The target is an archaeal MoaD family protein, or possibly one domain of it: MRVKVQLFATLRRFGKEFEVEGNSLEEILKKLAERLGEEFYREIFDENGKIRSDRIITVDGRNIKDERPKLKEGSVIAIFPPIAGG

The starting design is a minibinder of 83 residues: SLRRFIENFLRDARRLYAKGRPSQVSVMNFAKGAQNGAEDLPPEAKAVVDREMTRFLHLFSAKDYDAARANLDKTARKLKAMQ

In silico complex, binder last:
Amino acid sequence: MRVKVQLFATLRRFGKEFEVEGNSLEEILKKLAERLGEEFYREIFDENGKIRSDRIITVDGRNIKDERPKLKEGSVIAIFPPIAGG
Amino acid sequence: SLRRFIENFLRDARRLYAKGRPSQVSVMNFAKGAQNGAEDLPPEAKAVVDREMTRFLHLFSAKDYDAARANLDKTARKLKAMQ
């Protein structure tokens, strides 16, 4: 599946939008991190290699915490950072 | 211009809530649109939009709906103070 990953707020320092091919959210974000580097990887994945739970990640507008993501050809993944400490 | 952005932001916020509490899809699209529209604003105004739209989404996701709605008015007030 070919999907778009859109980054928002301070994450836009890595770029605004990317096309990535993959069959799961984790695969797609790992591939993107390979392209964008270790700083981006640490923004998305914790020390155990799991997607961090404290940011907003949606698939086609649906928050992954509320619903199981259903990726399809042309799906849009959006990522916002956590709330800053202020 | 910042004035035009604020007018559009408030109009879009009213539209977002016109029929009661919006869906998660609608709030996501609103936040994305606001951040995209802010790309041409002065850096300090863009930073306010980025921060407050991130906060809006987190409040809404936590089901703090009154605070989420109030955050949009706060965003407009902060931007107006920069004029």
């Amino acid at each position: 599946m070919r999907v778009k990953v859109q980054l928002f707020a301070t994450l836009r320092r890595f770029g605004k939008e990317f096309e990535v091919e993959g069959n799961s959210l984790e695969e797609i974000l790992k591939k993107l991190a390979e392209r964008l580097g270790e700083e981006f990887y640490r923004e998305i994945f914790d020390e155990n290699g799991k997607i961090r739970s404290d940011r907003i990640i949606t698939v086609d507008g649906r928050n992954i915490k509320d619903e199981r993501p259903k990726l399809k050809e042309g799906s849009v993944i959006a990522i916002f950072p956590p709330i800053a400490g202020g | 211009s910042l004035r035009r952005f604020i007018e559009n932001f408030l109009r879009d916020a009213r539209r977002l809530y016109a029929k009661g509490r919006p869906s998660q899809v609608s709030v996501m699209n609103f936040a994305k649109g606001a951040q995209n529209g802010a790309e041409d604003l002065p850096p300090e105004a863009k930073a306010v939009v980025d921060r407050e739209m991130t906060r809006f989404l987190h409040l809404f996701s936590a089901k703090d709906y009154d605070a989420a709605r109030a955050n949009l008015d706060k965003t407009a007030r902060k931007l107006k103070a920069m004029q």

The site spans the target's strand residues Q6, F8, I56, T58 and F80, the neighbouring A9, R12 and K16, and loops that include R55, G61 to N63 and P81 to G86. The binder meets it with its second and third helices. All structures and binding effects described here are computed, and none has been measured. Each round alters the template, meaning the best design so far.

Once H58F is introduced, binding is expected to fall sharply relative to the template. The binder's H58, on the third helix, lies against the target's R55, I56, P82 and I83 and hydrogen-bonds to the P81 backbone. Phenylalanine cannot make that bond, and the variant has no reliable modelled placement.

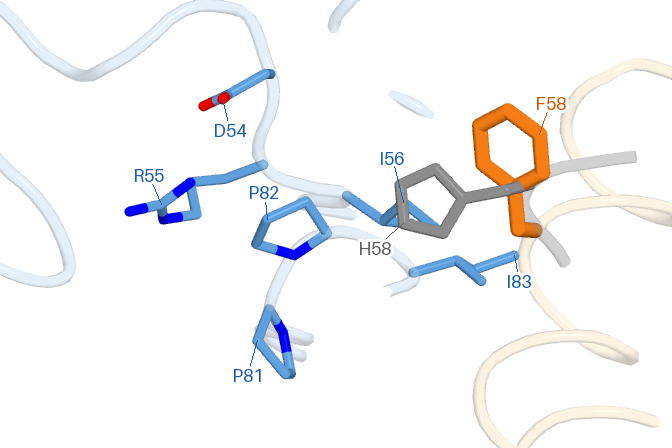
H58F near the target's R55, I56 and P81 to I83, with the old side chain in gray, the new in orange and target residues in blue. Only one of the repeated predictions is pictured each time, with dashes for its possible hydrogen bonds; the text goes by what most predictions agree on, which may be fewer bonds.

The prediction for H58Y is a large loss. Tyrosine can donate a hydrogen bond, but from much farther out than histidine, perhaps too far to suit the P81 backbone. Its docking is too uncertain to confirm this.

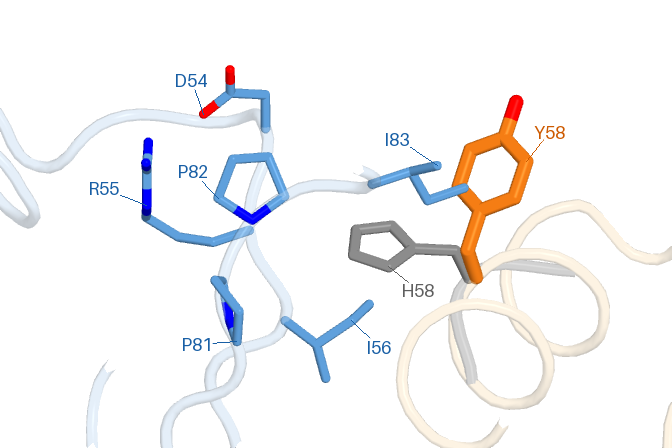
H58Y laid onto the earlier design's pose, near the target's I56 and P81 to I83.

With H58P, the binder is predicted to be a far weaker candidate than the template. No dependable pose emerges, but proline removes the imidazole ring and is also likely to distort the helix.

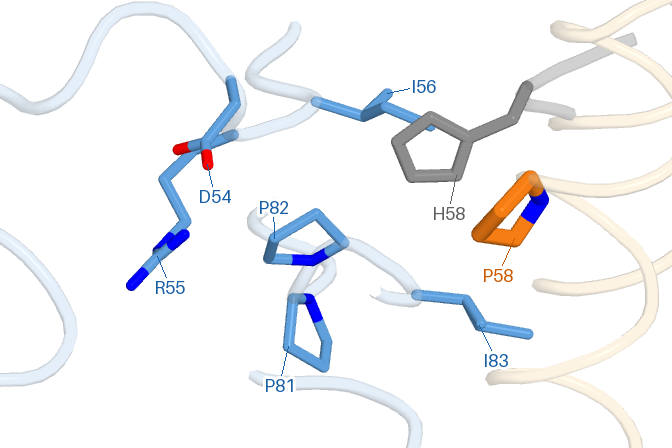
H58P beside the target's I56 and P81 to I83.

Following R55M, the binder is predicted to bind more weakly. Its R55, also on the third helix, hydrogen-bonds to the backbone of the target's terminal G86. Methionine keeps the length without the polar tip, which may matter here, though the variant's contacts cannot be assigned.

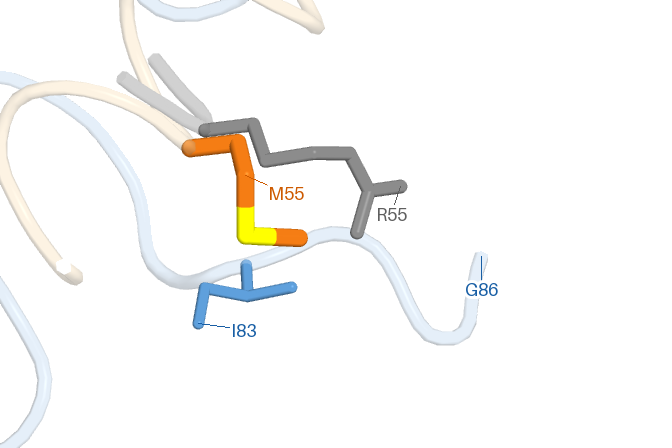
R55M with the target's I83 and G86.

For R55Y, binding is expected to drop steeply. A rigid aromatic ring may suit the target's tail less well than a flexible polar chain, but again the complex is too poorly defined to tell.

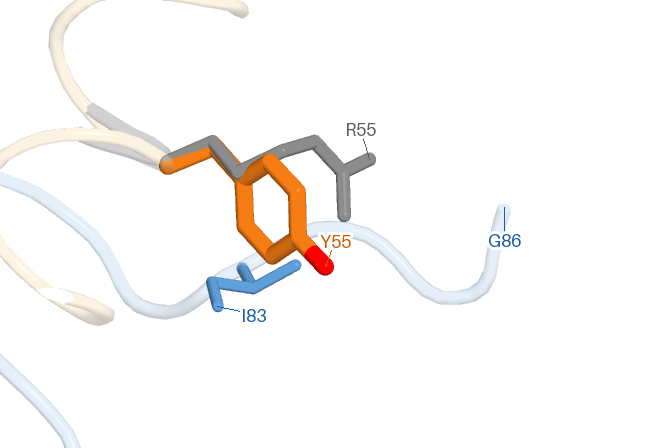
R55Y laid onto the earlier design's pose, with the target's I83 and G86.

The computed verdict on L57N is a heavy loss. The third helix's L57 rests against the target's F80, and asparagine offers that ring a polar amide in place of hydrocarbon. Lost hydrophobic contact is a plausible cause, although the variant cannot be placed with confidence.

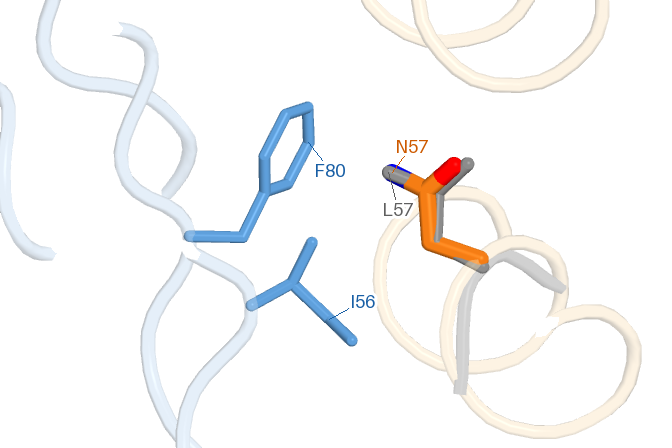
L57N laid onto the earlier design's pose, near the target's I56 and F80.

K32R makes a much weaker predicted binder. On the second helix, K32 hydrogen-bonds to the target's Q6 while lying along F8. Arginine keeps the charge yet yields no trustworthy pose, suggesting that lysine's slimmer shape matters too.

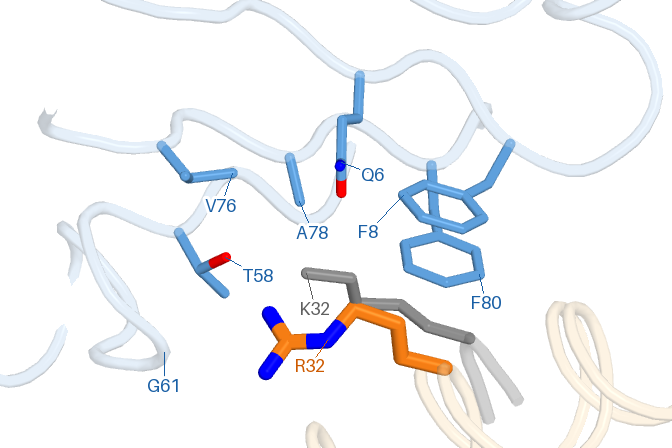
K32R among the target's Q6, F8, A78 and F80.

After S61F, the binder is predicted to bind far more strongly. The third helix's S61 hydrogen-bonds to the target's N63, whereas phenylalanine lies against I56, T58 and N63. The binder's M28 also gains contact with the target's G61, and its L57 with I56. Covering this partly hydrophobic patch appears to be worth more than the hydrogen bond, and S61F joins the template.

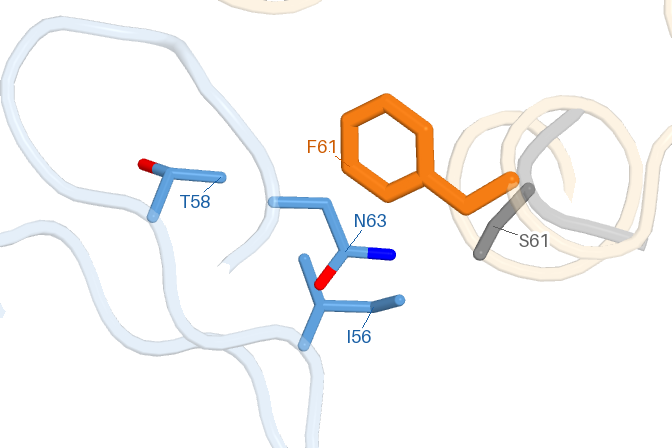
S61F with the target's I56, T58 and N63.

With E39D in place, binding is expected to stay about level with the template. Both acids form salt bridges from the second helix to the target's R12 and K16, whose flexible side chains probably absorb the difference in reach. The template keeps E39.

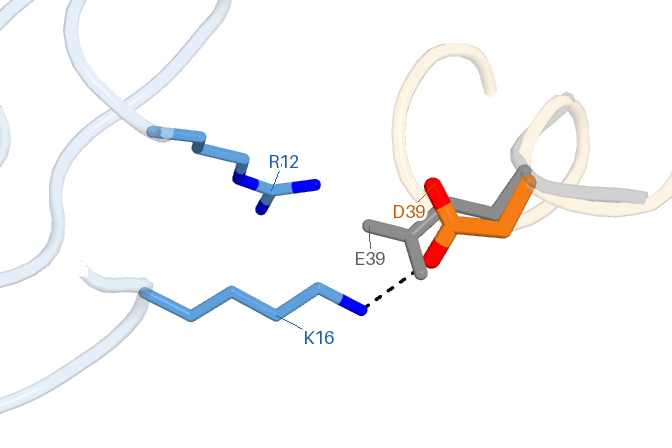
E39D with the target's R12 and K16.

The prediction for K32H is a substantial loss. Histidine still touches the target's F8 but gives up the hydrogen bond to Q6. The binder's M28, T54 and L57 also lose their respective contacts with the target's G61, F80 and I56. Together with K32R, this suggests that lysine's reach and narrow tip both count.

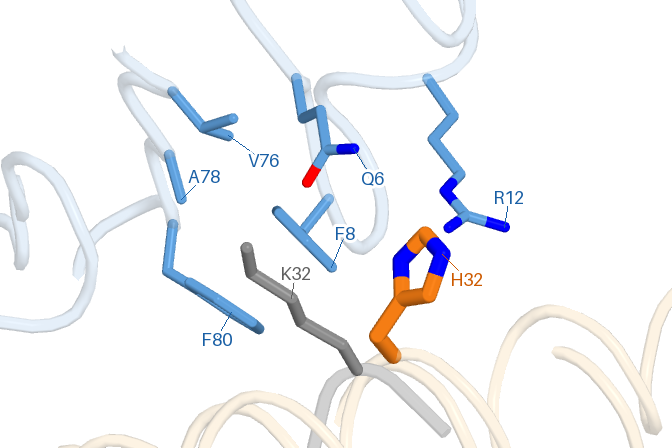
K32H among the target's Q6, F8 and F80.

Carrying F61V, the binder is a far weaker predicted candidate. Valine retains the target's I56 but no longer reaches T58 or N63. The binder's Q24 picks up N63, while its L57 parts from I56. Hydrophobicity alone seems insufficient without a side chain that spans the patch.

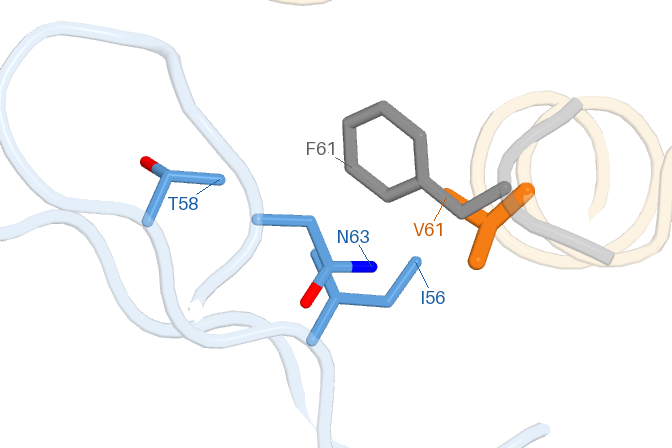
F61V with the target's I56, T58 and N63.

Following H58K, modelled binding is much weaker. Lysine touches the target's I56 and I83 but loses R55, P82 and the P81 backbone bond. The binder's R55 gains I83, but its T54 leaves P81 and its L57 leaves I56. A flexible donor apparently cannot replace the compact ring.

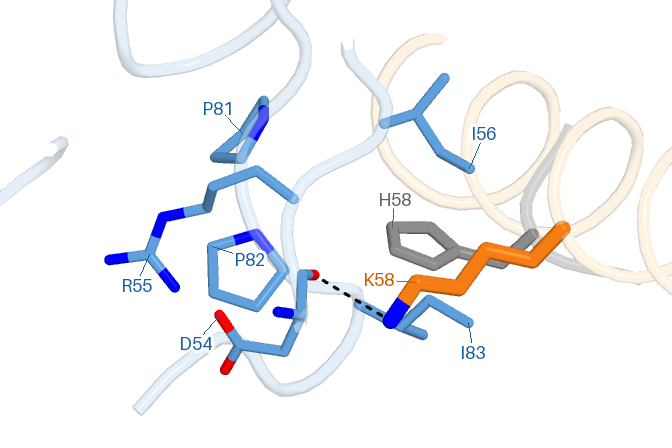
H58K beside the target's R55, I56 and P81 to I83.

Once T54M is made, binding is expected to decline greatly. The third helix's T54 sits against the target's F80 and P81, and methionine exchanges F80 for A9. The binder's Q35 loses A9 and its L57 loses I56, so the longer chain may be crowding the interface.

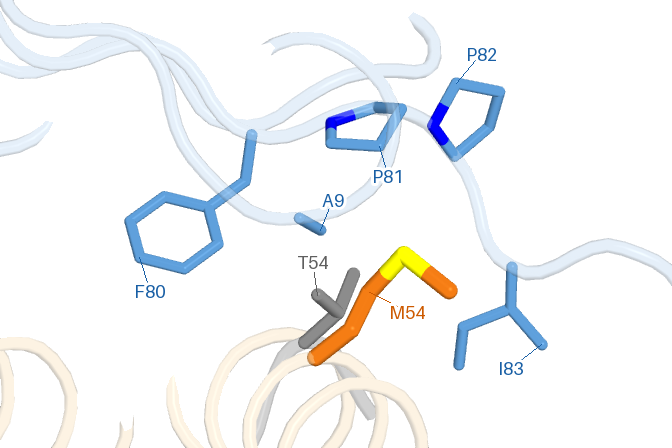
T54M near the target's A9, F80 and P81.

The computed verdict on Q35F is a gain. On the second helix, Q35 touches the target's F8 and A9 and hydrogen-bonds to the A9 backbone. Phenylalanine forgoes that bond, keeps both neighbours and adds F80, probably benefiting from the aromatic surroundings. The binder's E39 gains close contact with K16, while its T54 loses F80 and its L57 loses I56. Q35F is carried forward alongside S61F.

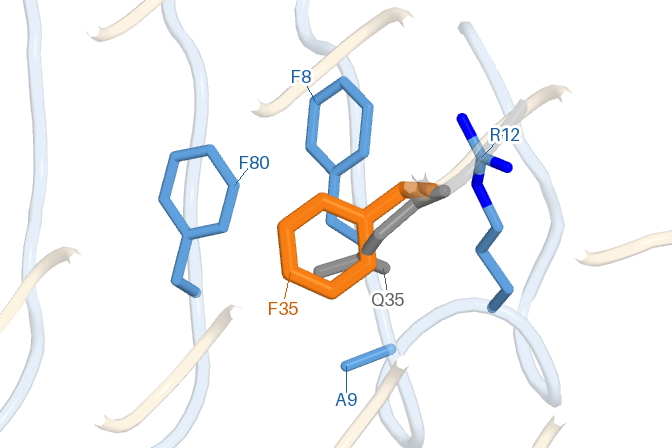
Q35F with the target's F8, A9 and F80.

H58I gives a far weaker predicted binder than the template. Like lysine, isoleucine holds the target's I56 and I83 but loses R55, P82 and the P81 bond. The binder's R55 gains I83, while its T54 and E39 lose close contact with P81 and K16, respectively. Histidine's combination of shape and hydrogen bonding again seems important.

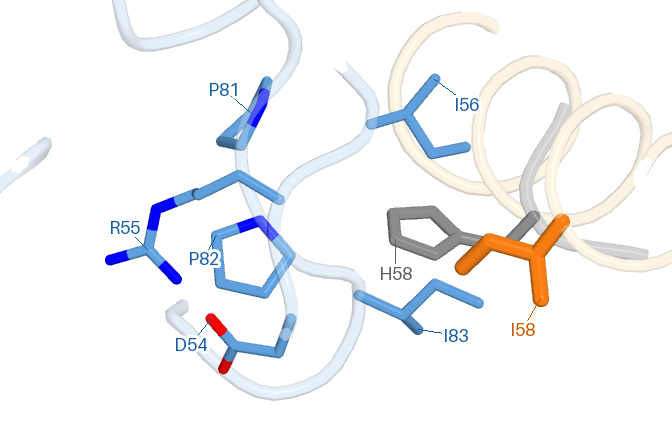
H58I beside the target's R55, I56 and P81 to I83.

After R55Q, the binder is predicted to bind about as strongly as before. In this template its R55 only grazes the target's I83, and glutamine makes no persistent contact, so little is lost. The poorer results for methionine and tyrosine may reflect a preference for polarity, though they come from an earlier template. R55 stays.

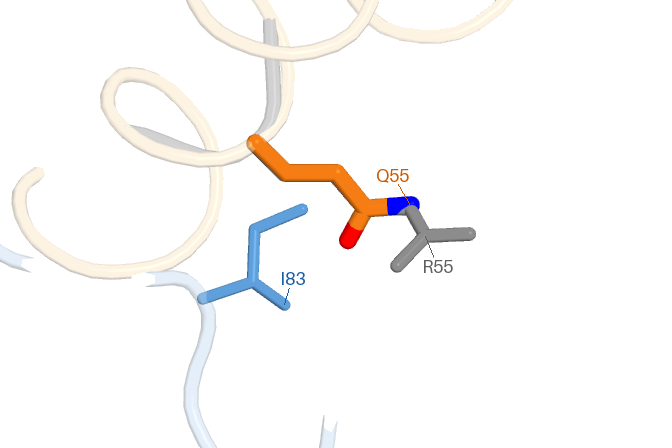
R55Q near the target's I83.

With T54V, binding is expected to remain roughly unchanged. Valine shares threonine's branched shape and keeps the contact with the target's P81, so the hydroxyl appears dispensable. The binder's E39 loses close contact with K16 at no evident cost, and the template retains T54.

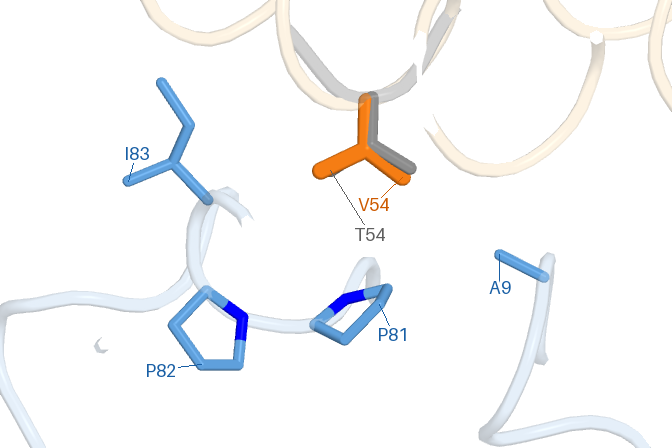
T54V near the target's A9, P81 and P82.

The prediction for F61W is a loss. Tryptophan touches the target's N63 but leaves I56 and T58, presumably because the larger ring cannot settle where phenylalanine does. New interactions with the target's I83, a contact from the binder's R55 and a backbone hydrogen bond from H58, do not compensate.

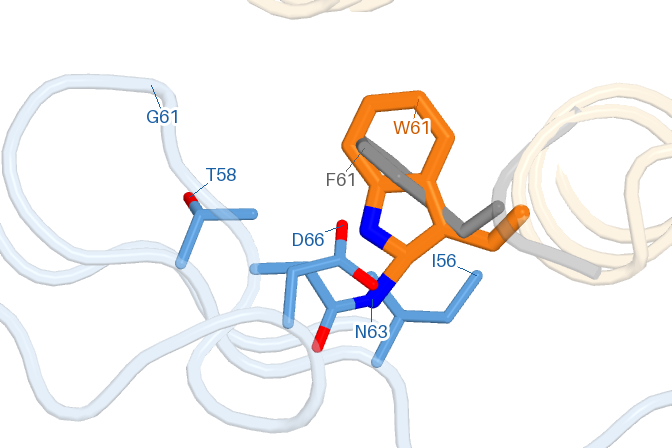
F61W with the target's I56, T58 and N63.

The T54S binder is predicted to be weaker than the template. Where threonine sits firmly against the target's P81, serine only brushes A9 and P81. Given the results for valine and methionine, this space seems to call for a small, branched side chain.

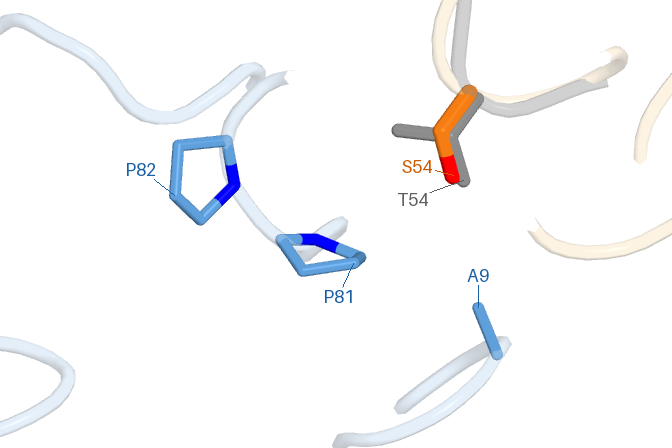
T54S near the target's A9, P81 and P82.

The best design overall is Q35F+S61F, which has a confidently modelled interface and is predicted to bind far better than the starting design.

Its sequence is: SLRRFIENFLRDARRLYAKGRPSQVSVMNFAKGAFNGAEDLPPEAKAVVDREMTRFLHLFFAKDYDAARANLDKTARKLKAMQ

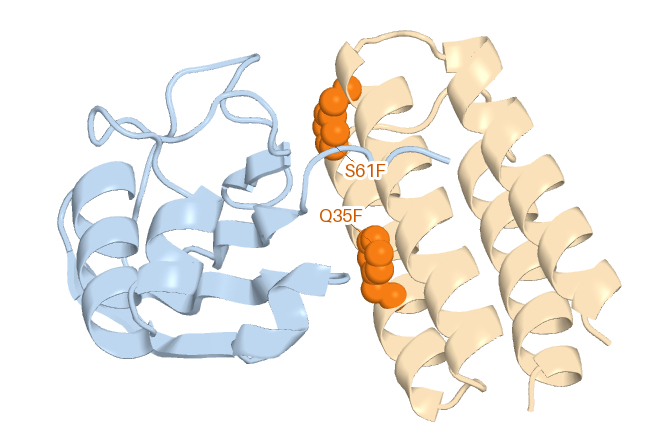
The final complex, with the target in pale blue, the binder in pale orange and the Q35F and S61F side chains as orange spheres.

Against this target, the predictions favor phenylalanine at binder position 35, facing the target's F8, A9 and F80, and at position 61, spanning I56, T58 and N63, where serine and valine seem too small and tryptophan too large. They favor keeping H58 for its fit and its bond to the P81 backbone, K32 for Q6 and F8, and a hydrophobic L57 against F80. Position 54 suits threonine or valine beside P81, position 39 accepts either acid opposite R12 and K16, and position 55 tolerates arginine or glutamine. The binder's Q24, V25, M28, N36 and D50 also meet the target, but no round varies them. The changes to avoid, on these predictions, are replacing H58 or K32 even with seemingly similar residues, putting a polar amide at 57, lengthening or trimming the side chain at 54, and placing methionine or tyrosine at 55.